Designing a minibinder against Cas2

Our target is the CRISPR-associated endoribonuclease Cas2 from Methanomicrobiales.

Target sequence: MYVIIVYDINVDRVSKVCNFLRRYLTRVQNSVFEGEITDKQYAEIEYGLKHIIKKDEDSIRWYSFRMQDQVKVSSLGVEKADLCNII

Starting binder: GNAWEKSKEKREKAAKFMLKINDKQIAFLKKKGGDKKLIKELEEAKKTVKKLMDNYIKTGDKKAFIDALAKEADKQKNPDVKILYYITIDLAKQ

Backbone model:
């Protein structure tokens, strides 16, 4: 699958998130990672991010593209309201 | 340059980045043998996004740009086409 991850992470944790995501993905802007990953790597990323972020302070949104399925939008932490009606 | 020209240069750089991300979405579907009809719809949506970006670069009105992107997304029936607009909105808010 191909993913784009856009995030807004507190300065206290942003380096940990960036160092973690670099293991799987390419940083293309300060708060944006992208790349092609497996389903196993997707699960590893989700699990790792859940252990790094604070859900009441941090925000992560990611877009997942598969050949077989429609594009999926997923989020962790604070949800940005404008996209809740996409799917 | 002055503050207005520096701000315009930043908007041009952001627009190039947003279009590059839209291109990567489309390239992935092409590489994997995705639906040709969907790819064509995404290419047309990208043209619309480029027109809105050109206006944003000229005016500096980010709110109007984001609102126009959301309005165009609401017109789309295919969720995969809507997502191109919503990714662009997210990138613009960075």

Every structure and change in binding here is a computational prediction, not an observation.

We begin with three swaps in the binder: D to N at position 74, P to S at 79 and K to R at 93. Predicted affinity is essentially unchanged, so the starting design remains the incumbent, our best so far. Position 74 makes no steady contact either way. S79 hydrogen-bonds to target Q70, where proline rested, while R93 loses lysine's salt bridge to target D82.

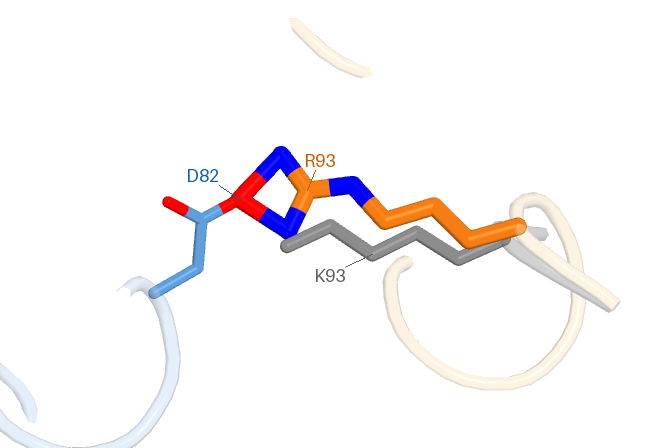
K to R at binder position 93 near target D82, with the old side chain gray, the new one orange and the target blue. Each close-up shows one of several predicted models, with close polar atoms joined by dashes; a bond that most other predictions lack is treated as absent in the text.

Next come I to A at position 21, I to M at 83 and D to E at 90, which are expected to reduce affinity. The original residues touch the target's I4, a hydrophobic patch around V71, and R61, respectively. The variant cannot be placed reliably, so we cannot tell which change matters.

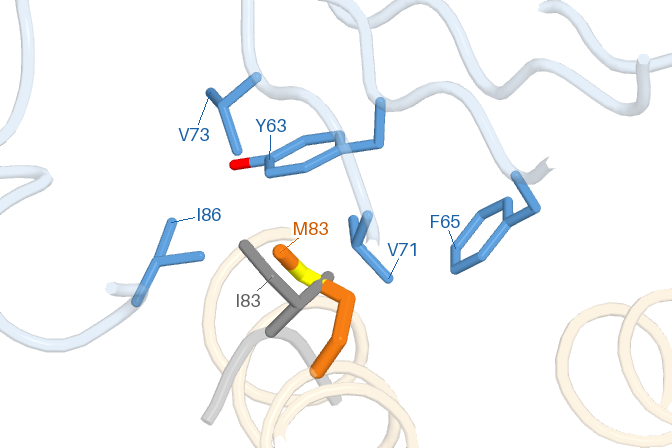
I to M at position 83, with target Y63, V71, V73 and I86.

Now we combine D to N at position 74, I to A at 83 and K to R at 93. This is predicted to stabilize the complex greatly, and it becomes the incumbent. Isoleucine touched target Y63, V71, V73 and I86; alanine touches only V71, but binder Y86 now reaches target Y63. Perhaps a smaller side chain lets the helix settle better. The other two swaps appeared in the first step without benefit, which points to alanine without strictly isolating it. R93 is carried along despite lying near the like-charged target R61.

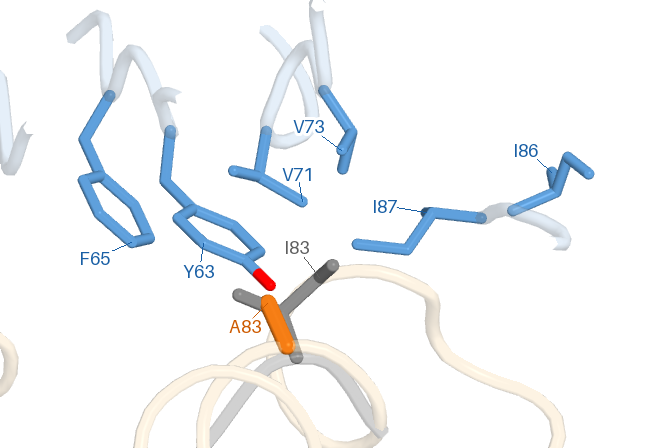
I to A at position 83, with target Y63, V71, V73 and I86.

With G to W at position 34, L to I at 91 and R to W at 93, affinity is expected to fall. The tryptophans reach target D69 and D82, but I91 only grazes target V32, which leucine covered, and binder I87 leaves target F65. Aromatic rings against acidic residues may be poor compensation for lost hydrophobic contact.

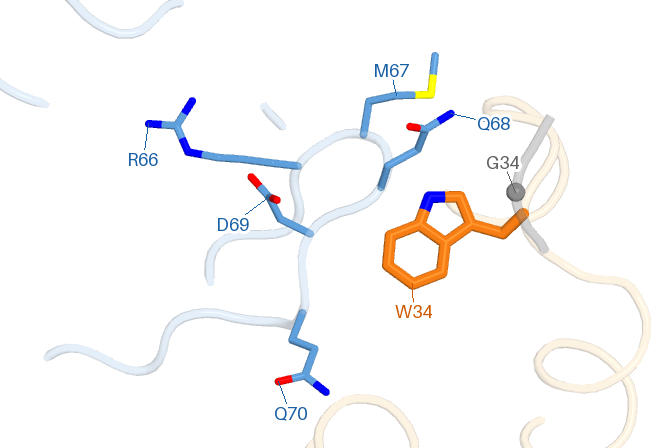
G to W at position 34, beside the target loop from R66 to Q70.

The next step, G to S at position 33, A to E at 83 and Q to F at 94, is predicted to destabilize the complex severely. No dependable binding geometry emerges. A charge beside the target's hydrophobic V71 is one suspect, though phenylalanine could also crowd target V6 and V32, where glutamine lay.

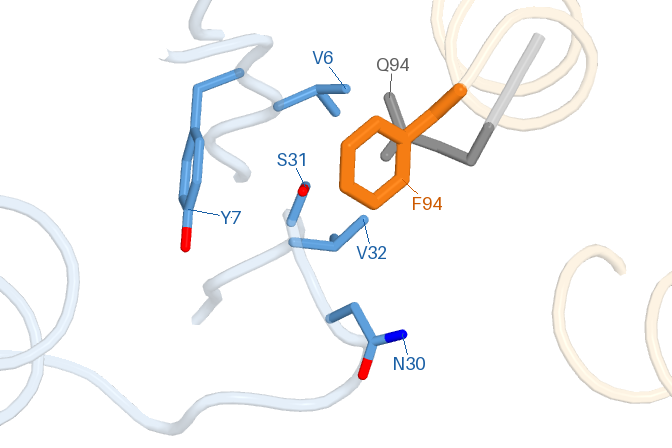
Q to F at position 94, overlaid on the incumbent's pose near target V6, S31 and V32.

Consider A to I at position 83, Y to F at 86 and R to K at 93. Together they are expected to reduce affinity sharply. I83 regains target Y63 and V73, and K93 again pairs with target D82, yet F86 lacks tyrosine's contact with target Y63. Restoring contacts does not ensure a better fit, and bulk at 83 may be keeping the ring away.

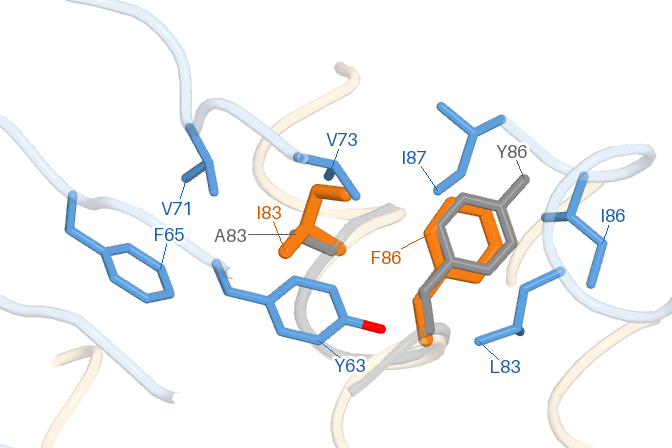
A to I at position 83 and Y to F at 86, with target Y63, V71, L83 and I86.

On its own, P to I at position 79 is predicted to destabilize the complex. Isoleucine keeps target Q70 but trades target I87 for V71, while binder F28 loses target R66. Proline's compact ring may suit the start of this helix better than a branched chain.

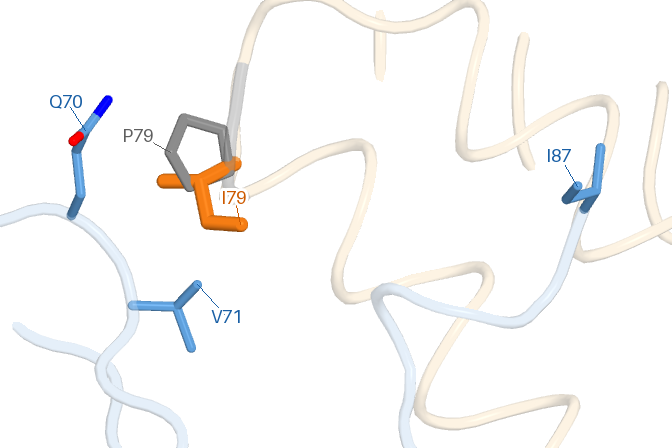
P to I at position 79, with target Q70, V71 and I87.

We try I to V at position 21, and expected affinity drops. Isoleucine already only brushes target I4 and V28, and the shorter valine retains just a faint contact with I4. It probably leaves this hydrophobic space underfilled.

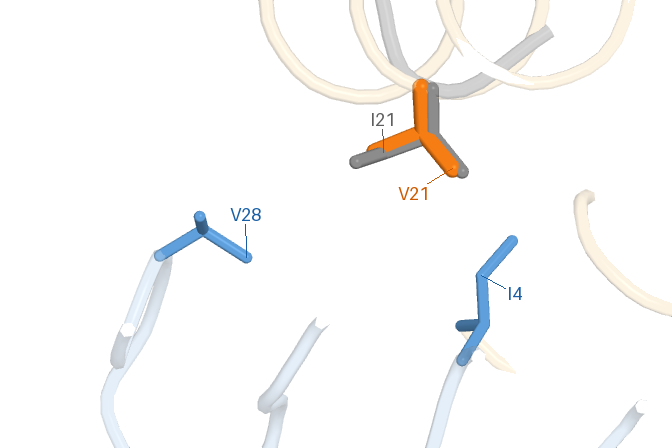
I to V at position 21, facing target I4 and V28.

Swapping F to M at position 28 is also expected to reduce affinity. The ring lies against target Y2, F65 and R66, whereas methionine keeps only Y2, and binder K31 loses its salt bridge to target E36. A broad aromatic face seems better able to span the target's rings.

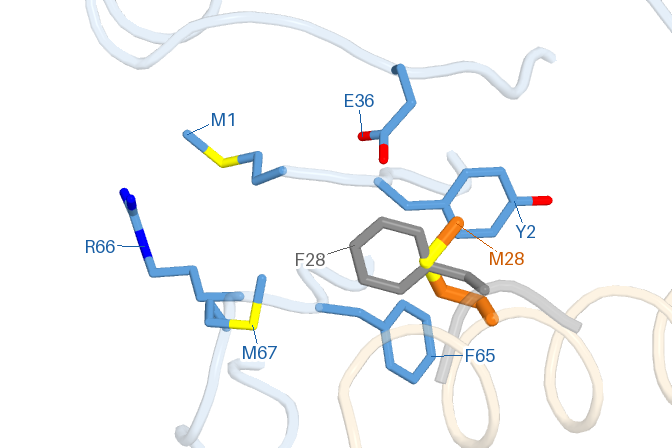
F to M at position 28, with target Y2, E36, F65 and R66.

For F to I at position 28, L to I at 29 and D to S at 80, the prediction is a strongly destabilized complex. I28 keeps target Y2 and F65, and I29 newly touches F65, but the binder shifts. S80 bonds to the target backbone at Q68, whereas aspartate bonded at V71, and binder I87 loses target I4. Either the ring or the aspartate may have been holding the alignment.

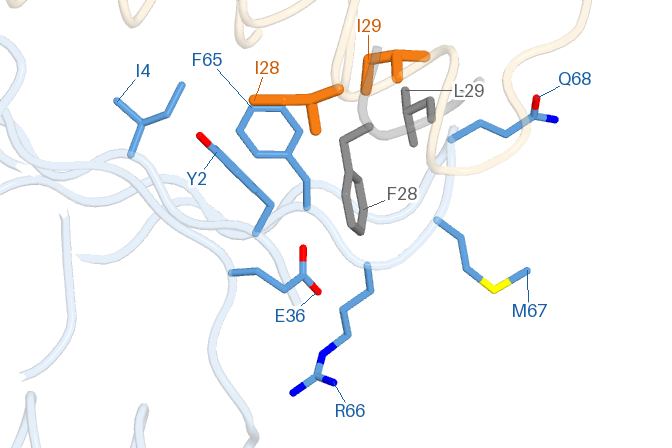
F to I at position 28 and L to I at 29, with target Y2, I4 and F65.

Then we take K to S at position 24, F to D at 28 and A to L at 83. A large loss of affinity is expected, and the binder's placement is uncertain. Judging from the incumbent, serine would forfeit a salt bridge to target E34, aspartate would put charge among the target's aromatic rings, and leucine would add bulk near target V71.

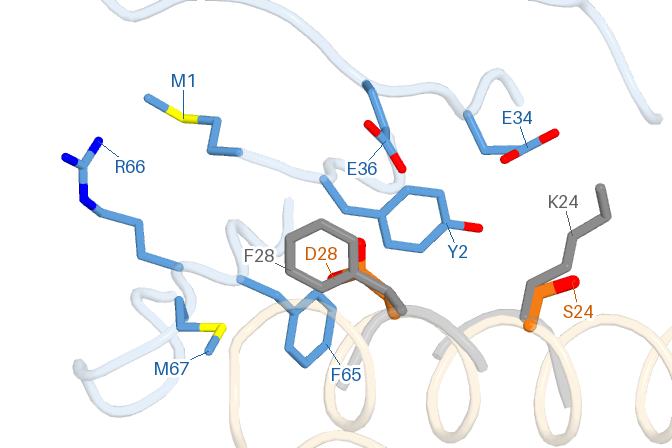
K to S at position 24 and F to D at 28, overlaid on the incumbent's pose near target Y2, E34, E36 and F65.

Three charge changes follow: P to E at position 79, D to N at 90 and R to E at 93. They are predicted to destabilize the complex substantially. E79 still touches target Q70. N90 preserves the hydrogen bond to target Y63 but loses the salt bridge to target R61, and E93 sits near the target's equally negative D82. Poorer charge matching is a plausible cause.

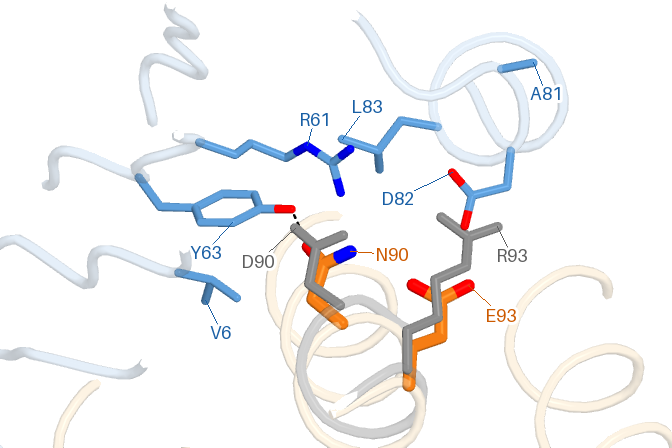
D to N at position 90 and R to E at 93, with target R61, Y63 and D82.

A single swap, I to M at position 87, is expected to reduce affinity. Both side chains touch target I4, Y63 and F65, and neighboring binder residues even gain contact with Y63. The contacts do not explain this result.

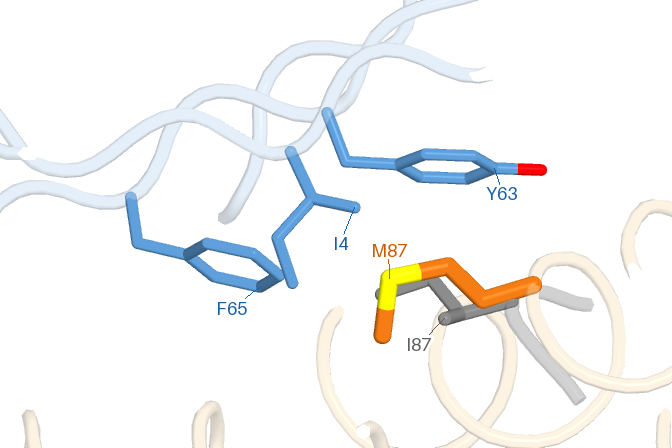
I to M at position 87, with target I4, Y63 and F65.

We turn to A to T at position 83, D to Y at 90 and Q to R at 94. Predicted affinity falls steeply, with no trustworthy arrangement to inspect. All three enlarge interface residues, and tyrosine removes the charge that paired with target R61, so crowding and lost attraction are both possible.

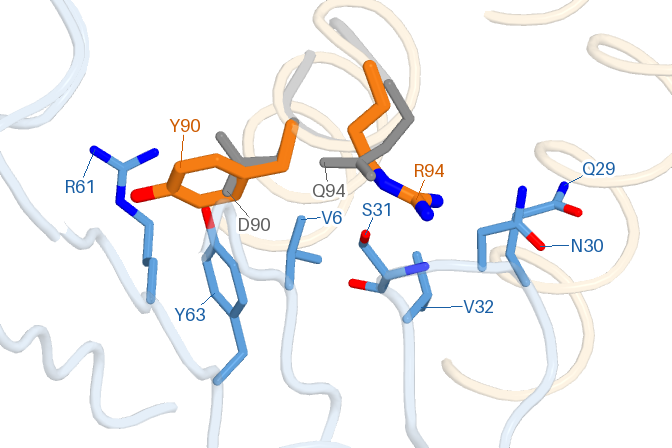
D to Y at position 90 and Q to R at 94, overlaid on the incumbent's pose near target V6, V32, R61 and Y63.

Y to H at position 86 leaves the predicted stability about the same, and we keep tyrosine. Histidine contacts the same target residues, Y63 and I86, suggesting that a smaller polar ring can do this job.

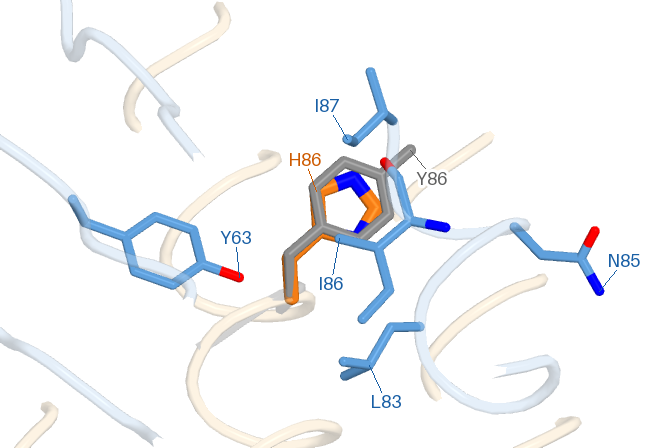
Y to H at position 86, with target Y63 and I86.

Changing I to M at position 21 is expected to enhance affinity, and this variant takes over as the incumbent. Methionine presses against target I4, V28 and E34, where isoleucine only skimmed the first two, although binder I87 loses I4. Its longer, flexible chain appears to fill the space, consistent with the predicted loss for valine.

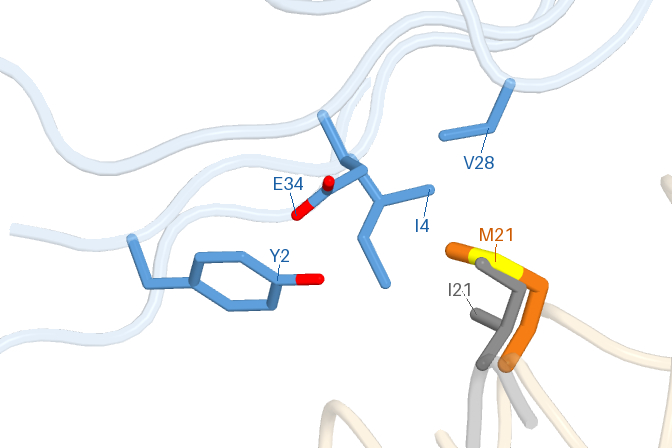
I to M at position 21, with target I4, V28 and E34.

With M21 in place, K to R at position 31, K to E at 32 and P to S at 79 are predicted to destabilize the complex. R31 keeps the salt bridge to target E36, E32 still touches target M67, and S79 adds a hydrogen bond to target Q70. Binder F28 loses target E36, however. A new negative charge near that glutamate may be unfavorable, but no swap is isolated.

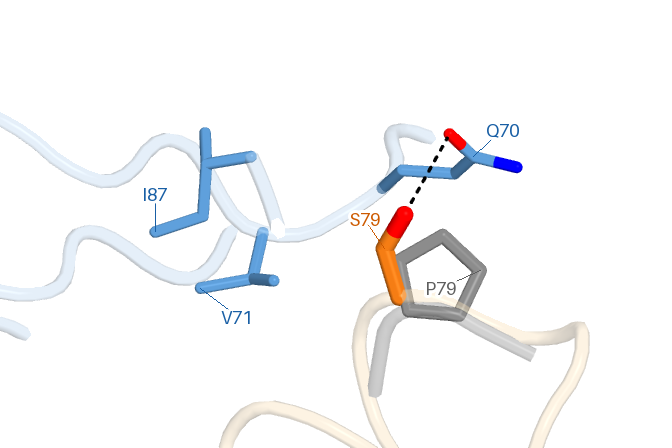
P to S at position 79, with target Q70, V71 and I87.

The best design overall therefore carries M21, N74, A83 and R93. Its interface is modelled with confidence, and it is expected to bind far more tightly than the start.

Final binder: GNAWEKSKEKREKAAKFMLKMNDKQIAFLKKKGGDKKLIKELEEAKKTVKKLMDNYIKTGDKKAFIDALAKEANKQKNPDVKALYYITIDLARQ

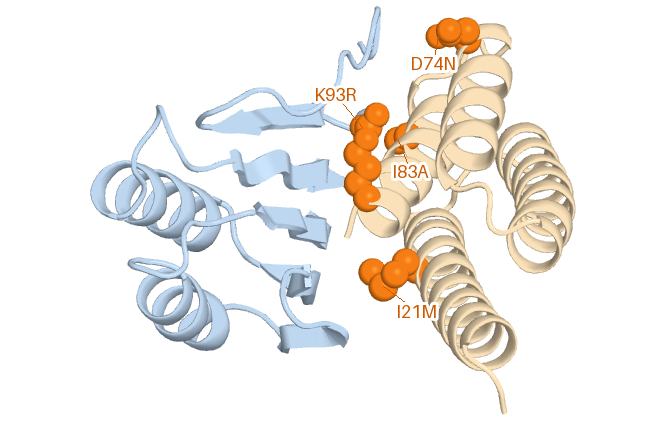
The final complex, with the target pale blue, the binder pale orange and the changed side chains as orange spheres.

So what does this target want? The predictions favor two binder helices laid across its hydrophobic strands, with side chains sized to fit. On the first helix, that means a long hydrophobic residue at 21 for target I4 and V28, and an aromatic ring at 28 for target Y2 and F65. On the fourth, it means proline at 79, a ring such as tyrosine or histidine at 86, isoleucine at 87 and probably alanine at 83. Binder F17 and L91 cover target V32, though neither is tested alone.

Around this core, the favored design pairs binder K24 and K31 with target E34 and E36, bonds binder D80 to the target backbone at V71, and sets binder D90 against target R61 and Y63. Support for these comes from the modelled structure and combined swaps. The predictions argue against shortening 21, removing the ring at 28 and, less directly, adding bulk or charge at 83 or losing the negative charge at 90.